Redesigning a minibinder against a putative Terrabacteria enzyme

The target is a putative enzyme from the Terrabacteria group.

Target sequence: MAREKFGKLDALVNNAGIMPISPLDDLRVEEWEAMIDINIKGVLYGIAAALPIFRGQGSGHFINIASTAAYRILPNMSVYAATKLAVRAISEGLRQDAGDKLRVTIISPGSTRTDVLEAIKDQEMKAKLEAYQNIGLSQYSIASAIAFAIEQPNEVDVSEVAEFCCGNFVLSIAVKHYL

Starting binder: MKVTEEKRDGYTIKTASIEDENGNVVARVTKEFNPDGEPVFEQYEFSRKEFSRREILELMLEMIIVLLR

The predicted pose of the binder on its target:
């Protein structure tokens, strides 16, 4: 990656995820493997790319997107939930390794409007929902959580934000570090 | 805003970048789509902490909108 034109890399947001859910009895092993490869490994690849850059700079901010599925496992979602729990665990381990120079934030959105719309097969209903600003509400809330975490002073590490109602912030967890 | 597209092994990688007056990239989004056209990954990169919350939000939304096509 040609970083010299980019200047200083201050923040990296990793959002990796597919959600082919099914009952475990369906034995859709290829979908399980795909979720692991994309949802877990995708975040690890983002960390691998940026961590040396952040270490060389002496500063940086990882923001990893998990899911509320990592807090409450719903029927047919066990593998997906496991991958998002893994993202939370990886992020917490990264925070512990990061020291006082790097920040690590987990954002756990619920179902986004975009994901819901893409799953809808009724084209008339899909068109009606796309015409409303509701398409942007979940993207606005995720972007707002990211922006909130980035804008905090360097000594404040927003550790985790959970969004339980599509597009609204319900819970926030912050860990302050004295420098 | 610069937009690029690359194909690799059936996947499509789209990138949108925003530059300052000196041509430095200050924000970038990379979005990857599988062969079926589904988004599977996105990554945002920001080069400055002085962005306000409103500026970060606007930059993210602008970059997403450009890549939805």

All structures and binding changes described here come from computational prediction, and none has been measured.

What does F41I+E42L+E45D+L61M do to the starting binder, our first parent? Predicted affinity falls sharply. In the parent, the binder's fourth strand pairs with the target strand running from D10 to G17. Along it, F41 rests against target A16 and G42, E42 hydrogen-bonds to N15, and E45 lies against F6, L9 and L12, while L61 on the binder's helix meets Y140. The mutant cannot be placed reliably, so no single substitution can be blamed.

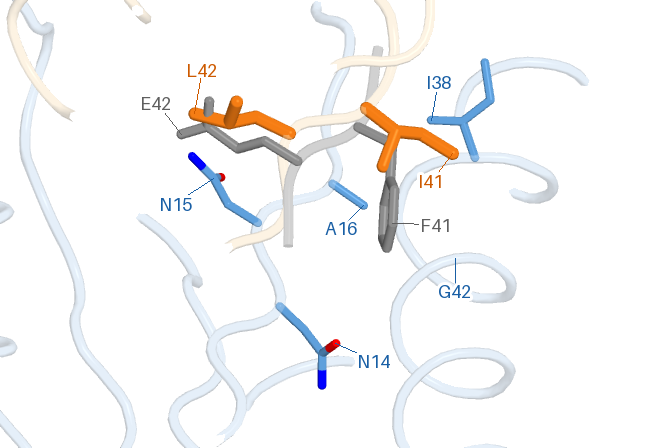
E42L and F41I, laid onto the parent's pose near target N15, A16 and G42, with old side chains gray, new ones orange and target residues blue. Throughout, dashed lines are the polar contacts of just the one model drawn; only those that persist from model to model count as bonds in the text.

How does F46L, at the far end of that strand, fare? Predicted affinity holds about steady. Leucine keeps the backbone hydrogen bonds to target D10 and A11 but loses the ring's contacts with A11 and I150, suggesting that the backbone matters more here. The parent stays.

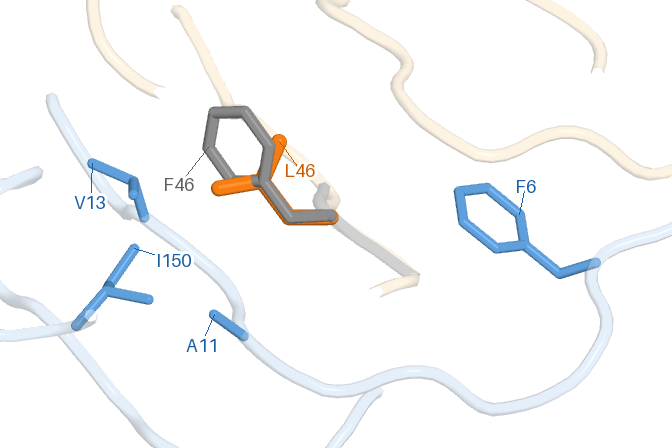
F46L beside target F6, A11, V13 and I150.

What about F41Q+Y44M, both on the same strand? This mutant comes out ahead in the prediction and becomes the parent. Q41 still touches target A16, and its amide adds a hydrogen bond to the backbone of G42, which phenylalanine cannot offer. M44 preserves tyrosine's backbone pairing and side-chain contact with V13. Elsewhere, binder M60 gains contact with target A147, while E42 sits less snugly against N15. Either substitution could account for the gain.

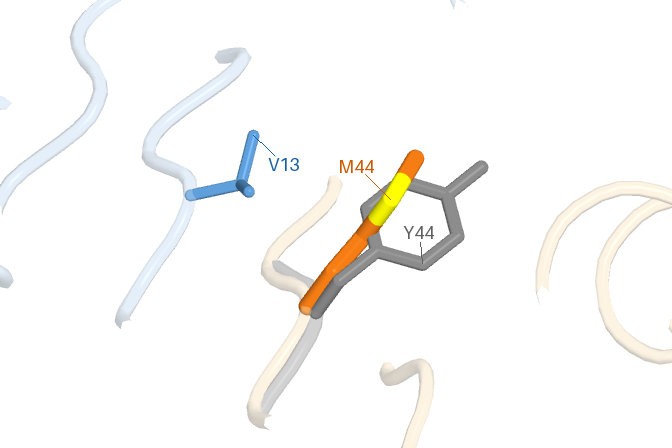
Y44M next to target V13.

Does A27I+Q43L+M44Y+E58D improve on that? It comes out behind in the prediction, with no dependable binding pose. Leucine cannot make binder Q43's hydrogen bond to target N14, and M44Y restores the ring beside V13. In the parent, A27 on the third strand only grazes target F6 and helix residue E58 has no stable partner. The cause remains unresolved.

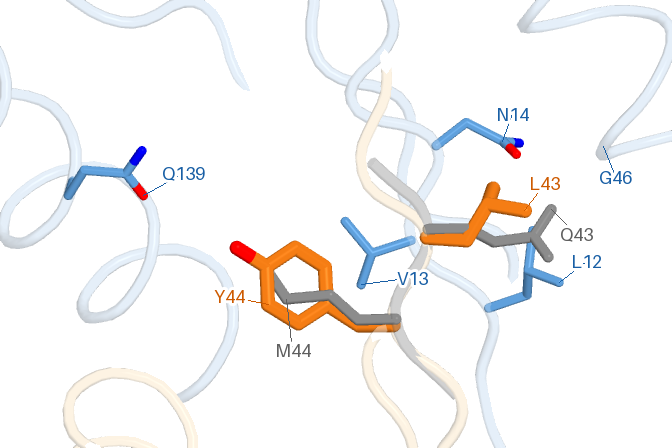
M44Y and Q43L near target L12, V13 and N14.

What happens with Q43I alone? Predicted affinity is essentially unchanged, and the parent stays. Isoleucine keeps the contact with target L12 and gives up the hydrogen bond to N14, so that bond looks dispensable.

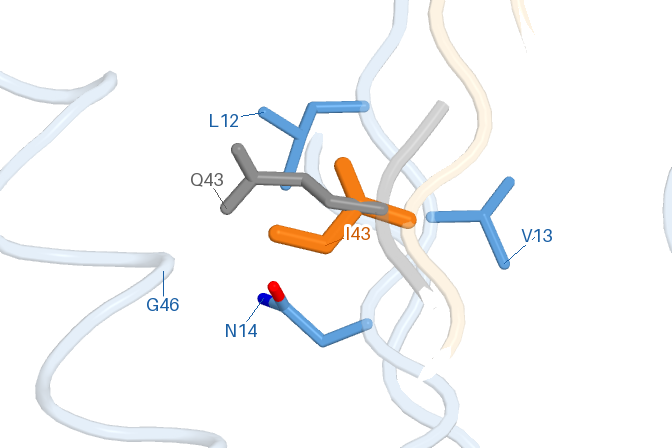
Q43I among target L12, V13, N14 and G46.

And two neighboring valines, Q41V+E42V? Predicted affinity drops steeply, and the binder's position becomes uncertain. Valine generally suits a strand, but it cannot reproduce the side-chain hydrogen bonds from binder Q41 to target G42 or from E42 to N15. Losing these polar links may explain the result.

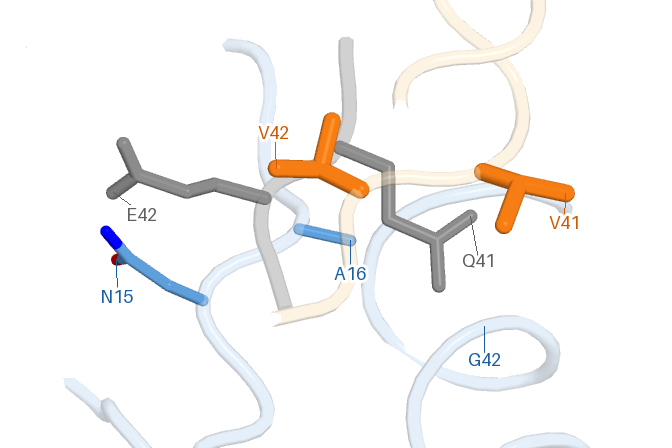
E42V and Q41V near target N15, A16 and G42.

What comes of V40I+R48K+I65S+L68Q, spread over strand, loop and helix? Predicted affinity rises substantially, making this the new parent. I40 keeps valine's backbone bond to target G17 and its hydrophobic contacts with I18 and I38. K48, like arginine, bonds to D10 through its backbone.

The visible difference is at the end of the binder's helix, where I65 and L68 had no lasting contacts. S65 now nestles against target Y132 and I135 and hydrogen-bonds to N134, while Q68 bonds to Q139 and the backbone of N134. Binder E58 also gains a salt bridge to target K128, R54 reaches M125, and S47 bonds to the backbone of K8, though Q43 lets go of N14. Polar anchoring of the helix is a plausible explanation, but these substitutions were not tested separately.

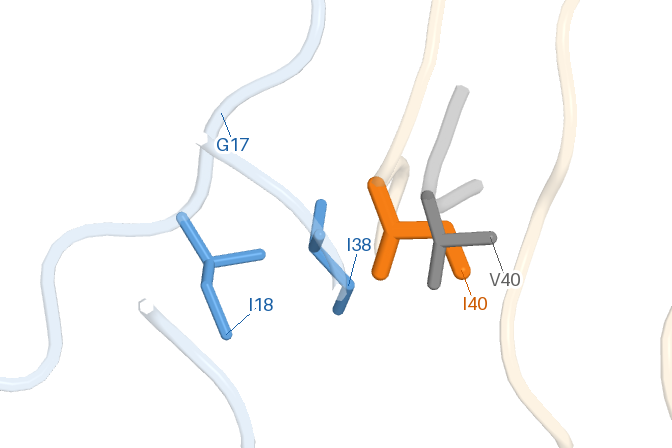
V40I beside target G17, I18 and I38.

How does the third strand respond to V25P? The prediction puts it about level with the parent, which is kept. Proline has no backbone NH, and valine's backbone bonds to target K5 and G7 disappear, while contact with K5 and F6 remains. Pairing with this target loop appears optional.

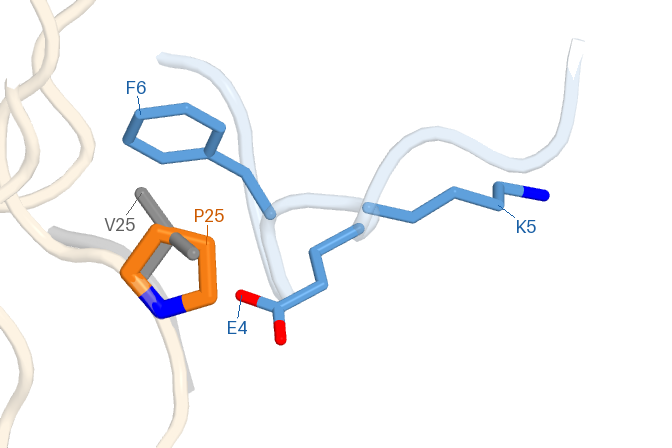
V25P near target E4, K5 and F6.

Where does F46I+K48Q+L57P+L61F land? Far behind the parent in the prediction. Binder I46 loses contact with target A11 and I150, although Q48 picks up I150. In the helix, P57 trades leucine's contacts with M125 and Y140 for S144 and A147, and F61 leaves Y132 and I135 for Q139 while keeping Y140. Binder R54 also loses its salt bridges to target D122 and E124. Proline may distort the helix, though the other substitutions could contribute.

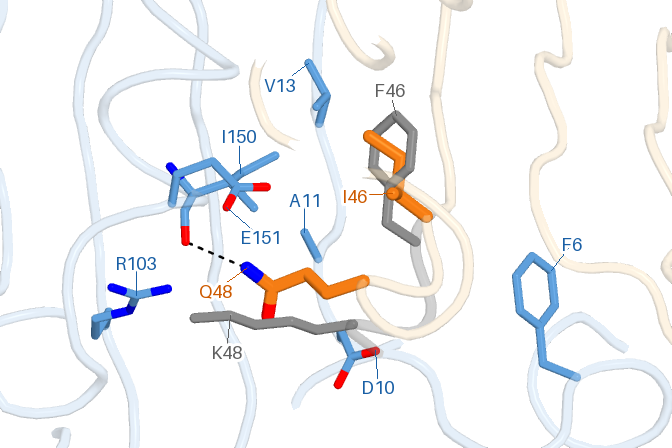
F46I and K48Q near target D10, A11 and I150.

What is the effect of E42L+E45M+R53D+R54E? Predicted affinity falls a long way, and no reliable pose emerges. In the parent's helix, R53 forms a salt bridge with target E151, and R54 with D122 and E124. Making both acidic would be expected to turn attraction into repulsion. The mutant also removes the side chain that bonds to target N15 and replaces E45 beside F6, L9 and L12, so charge may be only part of the explanation.

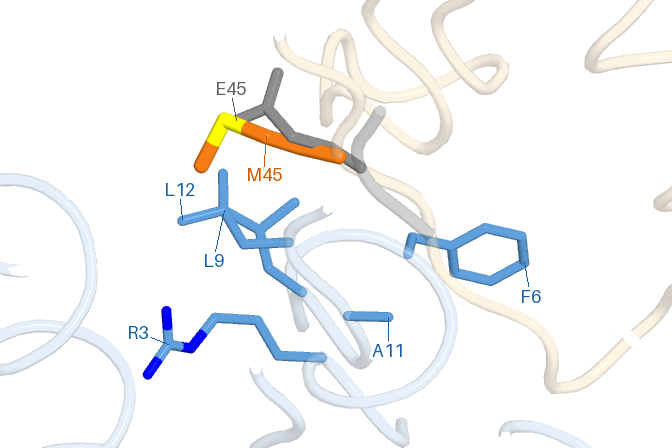
E45M near target F6, L9, A11 and L12.

How about Q41E+Q68I? The pair comes out behind in the prediction. Binder E41 touches target A16 just as glutamine does in this parent, but brings a negative charge. At the helix tip, I68 still reaches N134 but cannot make glutamine's hydrogen bonds to it or to Q139. That is the more visible loss, though the new charge may matter too.

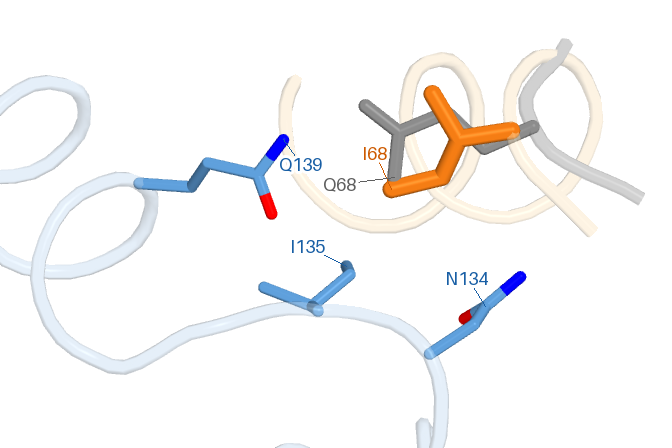
Q68I beside target N134, I135 and Q139.

What does A27I do by itself? Predicted affinity rises, and the mutant becomes the parent. Alanine only brushed target F6 and isoleucine has no steady target contact, so direct contacts do not explain the gain. Elsewhere, binder F46 gains target I146, L57 gains S144 and L61 gains A143, while R54 loses M125 and L61 loses I135. The branched side chain may stabilize the binder's strand or adjust how its helix sits. Its earlier appearance in a losing combination said little about its own effect.

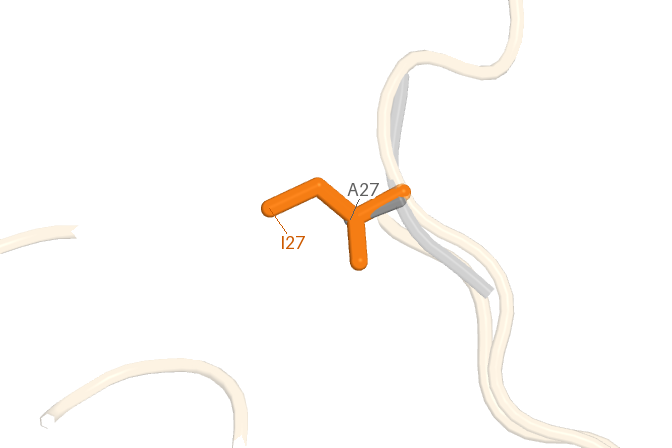
A27I, with no target residue close enough to be drawn.

What follows from M44Y+E45L on the pairing strand? Predicted affinity falls. Binder Y44 keeps its hold on target V13 but loses the contact with I146 that methionine makes in this parent. L45 retains F6 and L9 and adds L12, yet binder L57 and M60 slip away from target S144 and A147. Flexible methionine may fit between the target's strand and helix better than a rigid ring, although E45L could also be responsible.

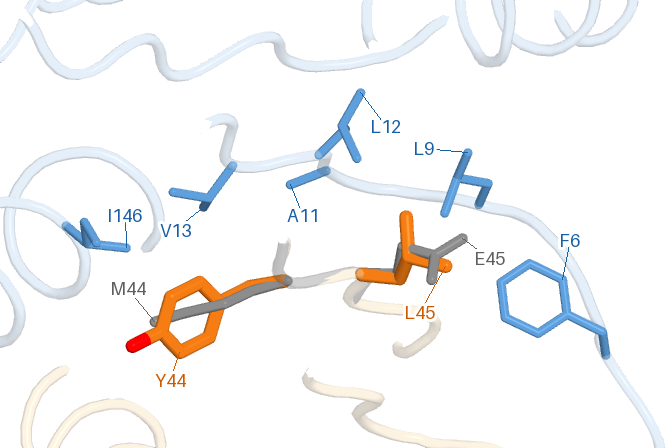
E45L and M44Y near target F6, L9, V13 and I146.

How does R28K+R53I compare? It trails the parent by a wide margin in the prediction. On the third strand, K28 keeps the salt bridge to target E4 but loses F6. In the helix, I53 still touches A147 and E151 and swaps F148 for I150, but cannot form a salt bridge. Binder M44 and F46 also lose target I146. Arginine at 53 seems to offer a useful mix of reach and charge, though its effect is not isolated.

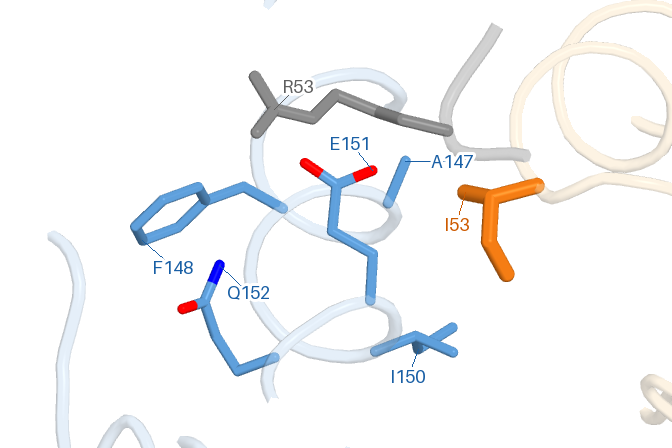
R53I among target A147, F148, I150 and E151.

What does Q41E+E42D bring? A fall in predicted affinity. Binder E41 again keeps target A16. D42 maintains the backbone pairing with N15 but loses the side-chain hydrogen bond, probably because aspartate is a carbon shorter. Q41E has also appeared in another losing mutant, so it remains a suspect.

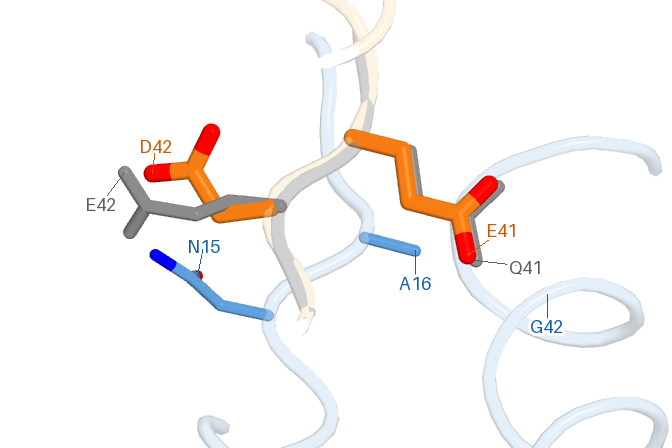
E42D and Q41E near target N15, A16 and G42.

And Q43D on its own? It comes out behind in the prediction. Aspartate loses glutamine's contact with target L12 and only skims V13, N14 and N15. Binder V25 also loses its bond to target G7, and L61 its contact with A143. Since isoleucine was tolerated here, the position seems to need enough nonpolar surface to reach L12.

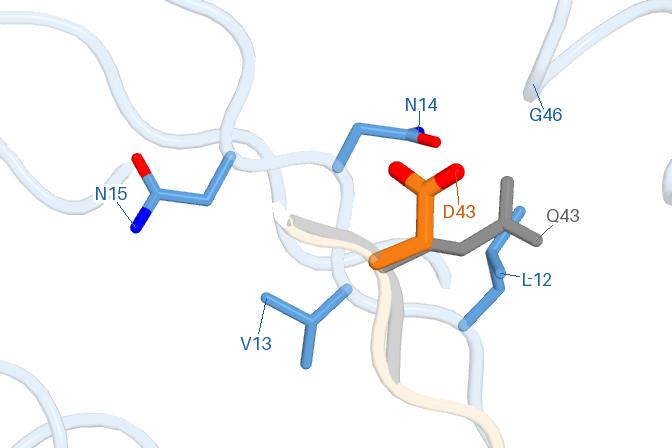
Q43D near target L12, V13, N14 and N15.

The best design carries A27I+V40I+F41Q+Y44M+R48K+I65S+L68Q. It comes out far ahead of the start in the prediction, with a confidently modelled interface.

Final binder: MKVTEEKRDGYTIKTASIEDENGNVVIRVTKEFNPDGEPIQEQMEFSKKEFSRREILELMLEMISVLQR

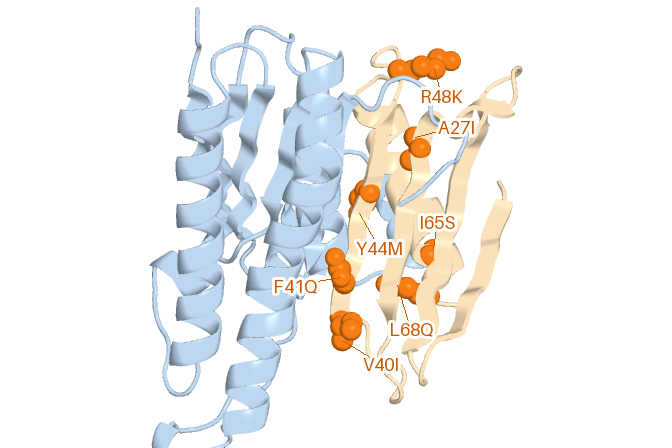
The final complex, with the target pale blue, the binder pale orange and side chains that differ from the start as orange spheres.

For this target, the predictions favor a binder strand, positions 40 to 46, paired backbone to backbone with target D10 to G17. They favor a branched hydrophobe at binder 40, glutamine at 41, glutamate at 42 to reach target N15, glutamine or isoleucine at 43, methionine at 44, and phenylalanine or leucine at 46. Isoleucine at 27 appears to help indirectly.

On the binder's helix, the favored pattern is arginine at 53 and 54 facing target E151, D122 and E124, and glutamate at 58 facing K128. Hydrophobic residues at 56, 57, 60 and 61 cover the target helix from Y140 to I150, and polar serine and glutamine at 65 and 68 meet N134 and Q139.

The predictions argue against aspartate at binder 43. More tentatively, because these changes came in combinations, they discourage replacing E42, putting glutamate at 41 or tyrosine at 44, removing the positive charges at 53 and 54, placing proline mid-helix, and making position 68 hydrophobic.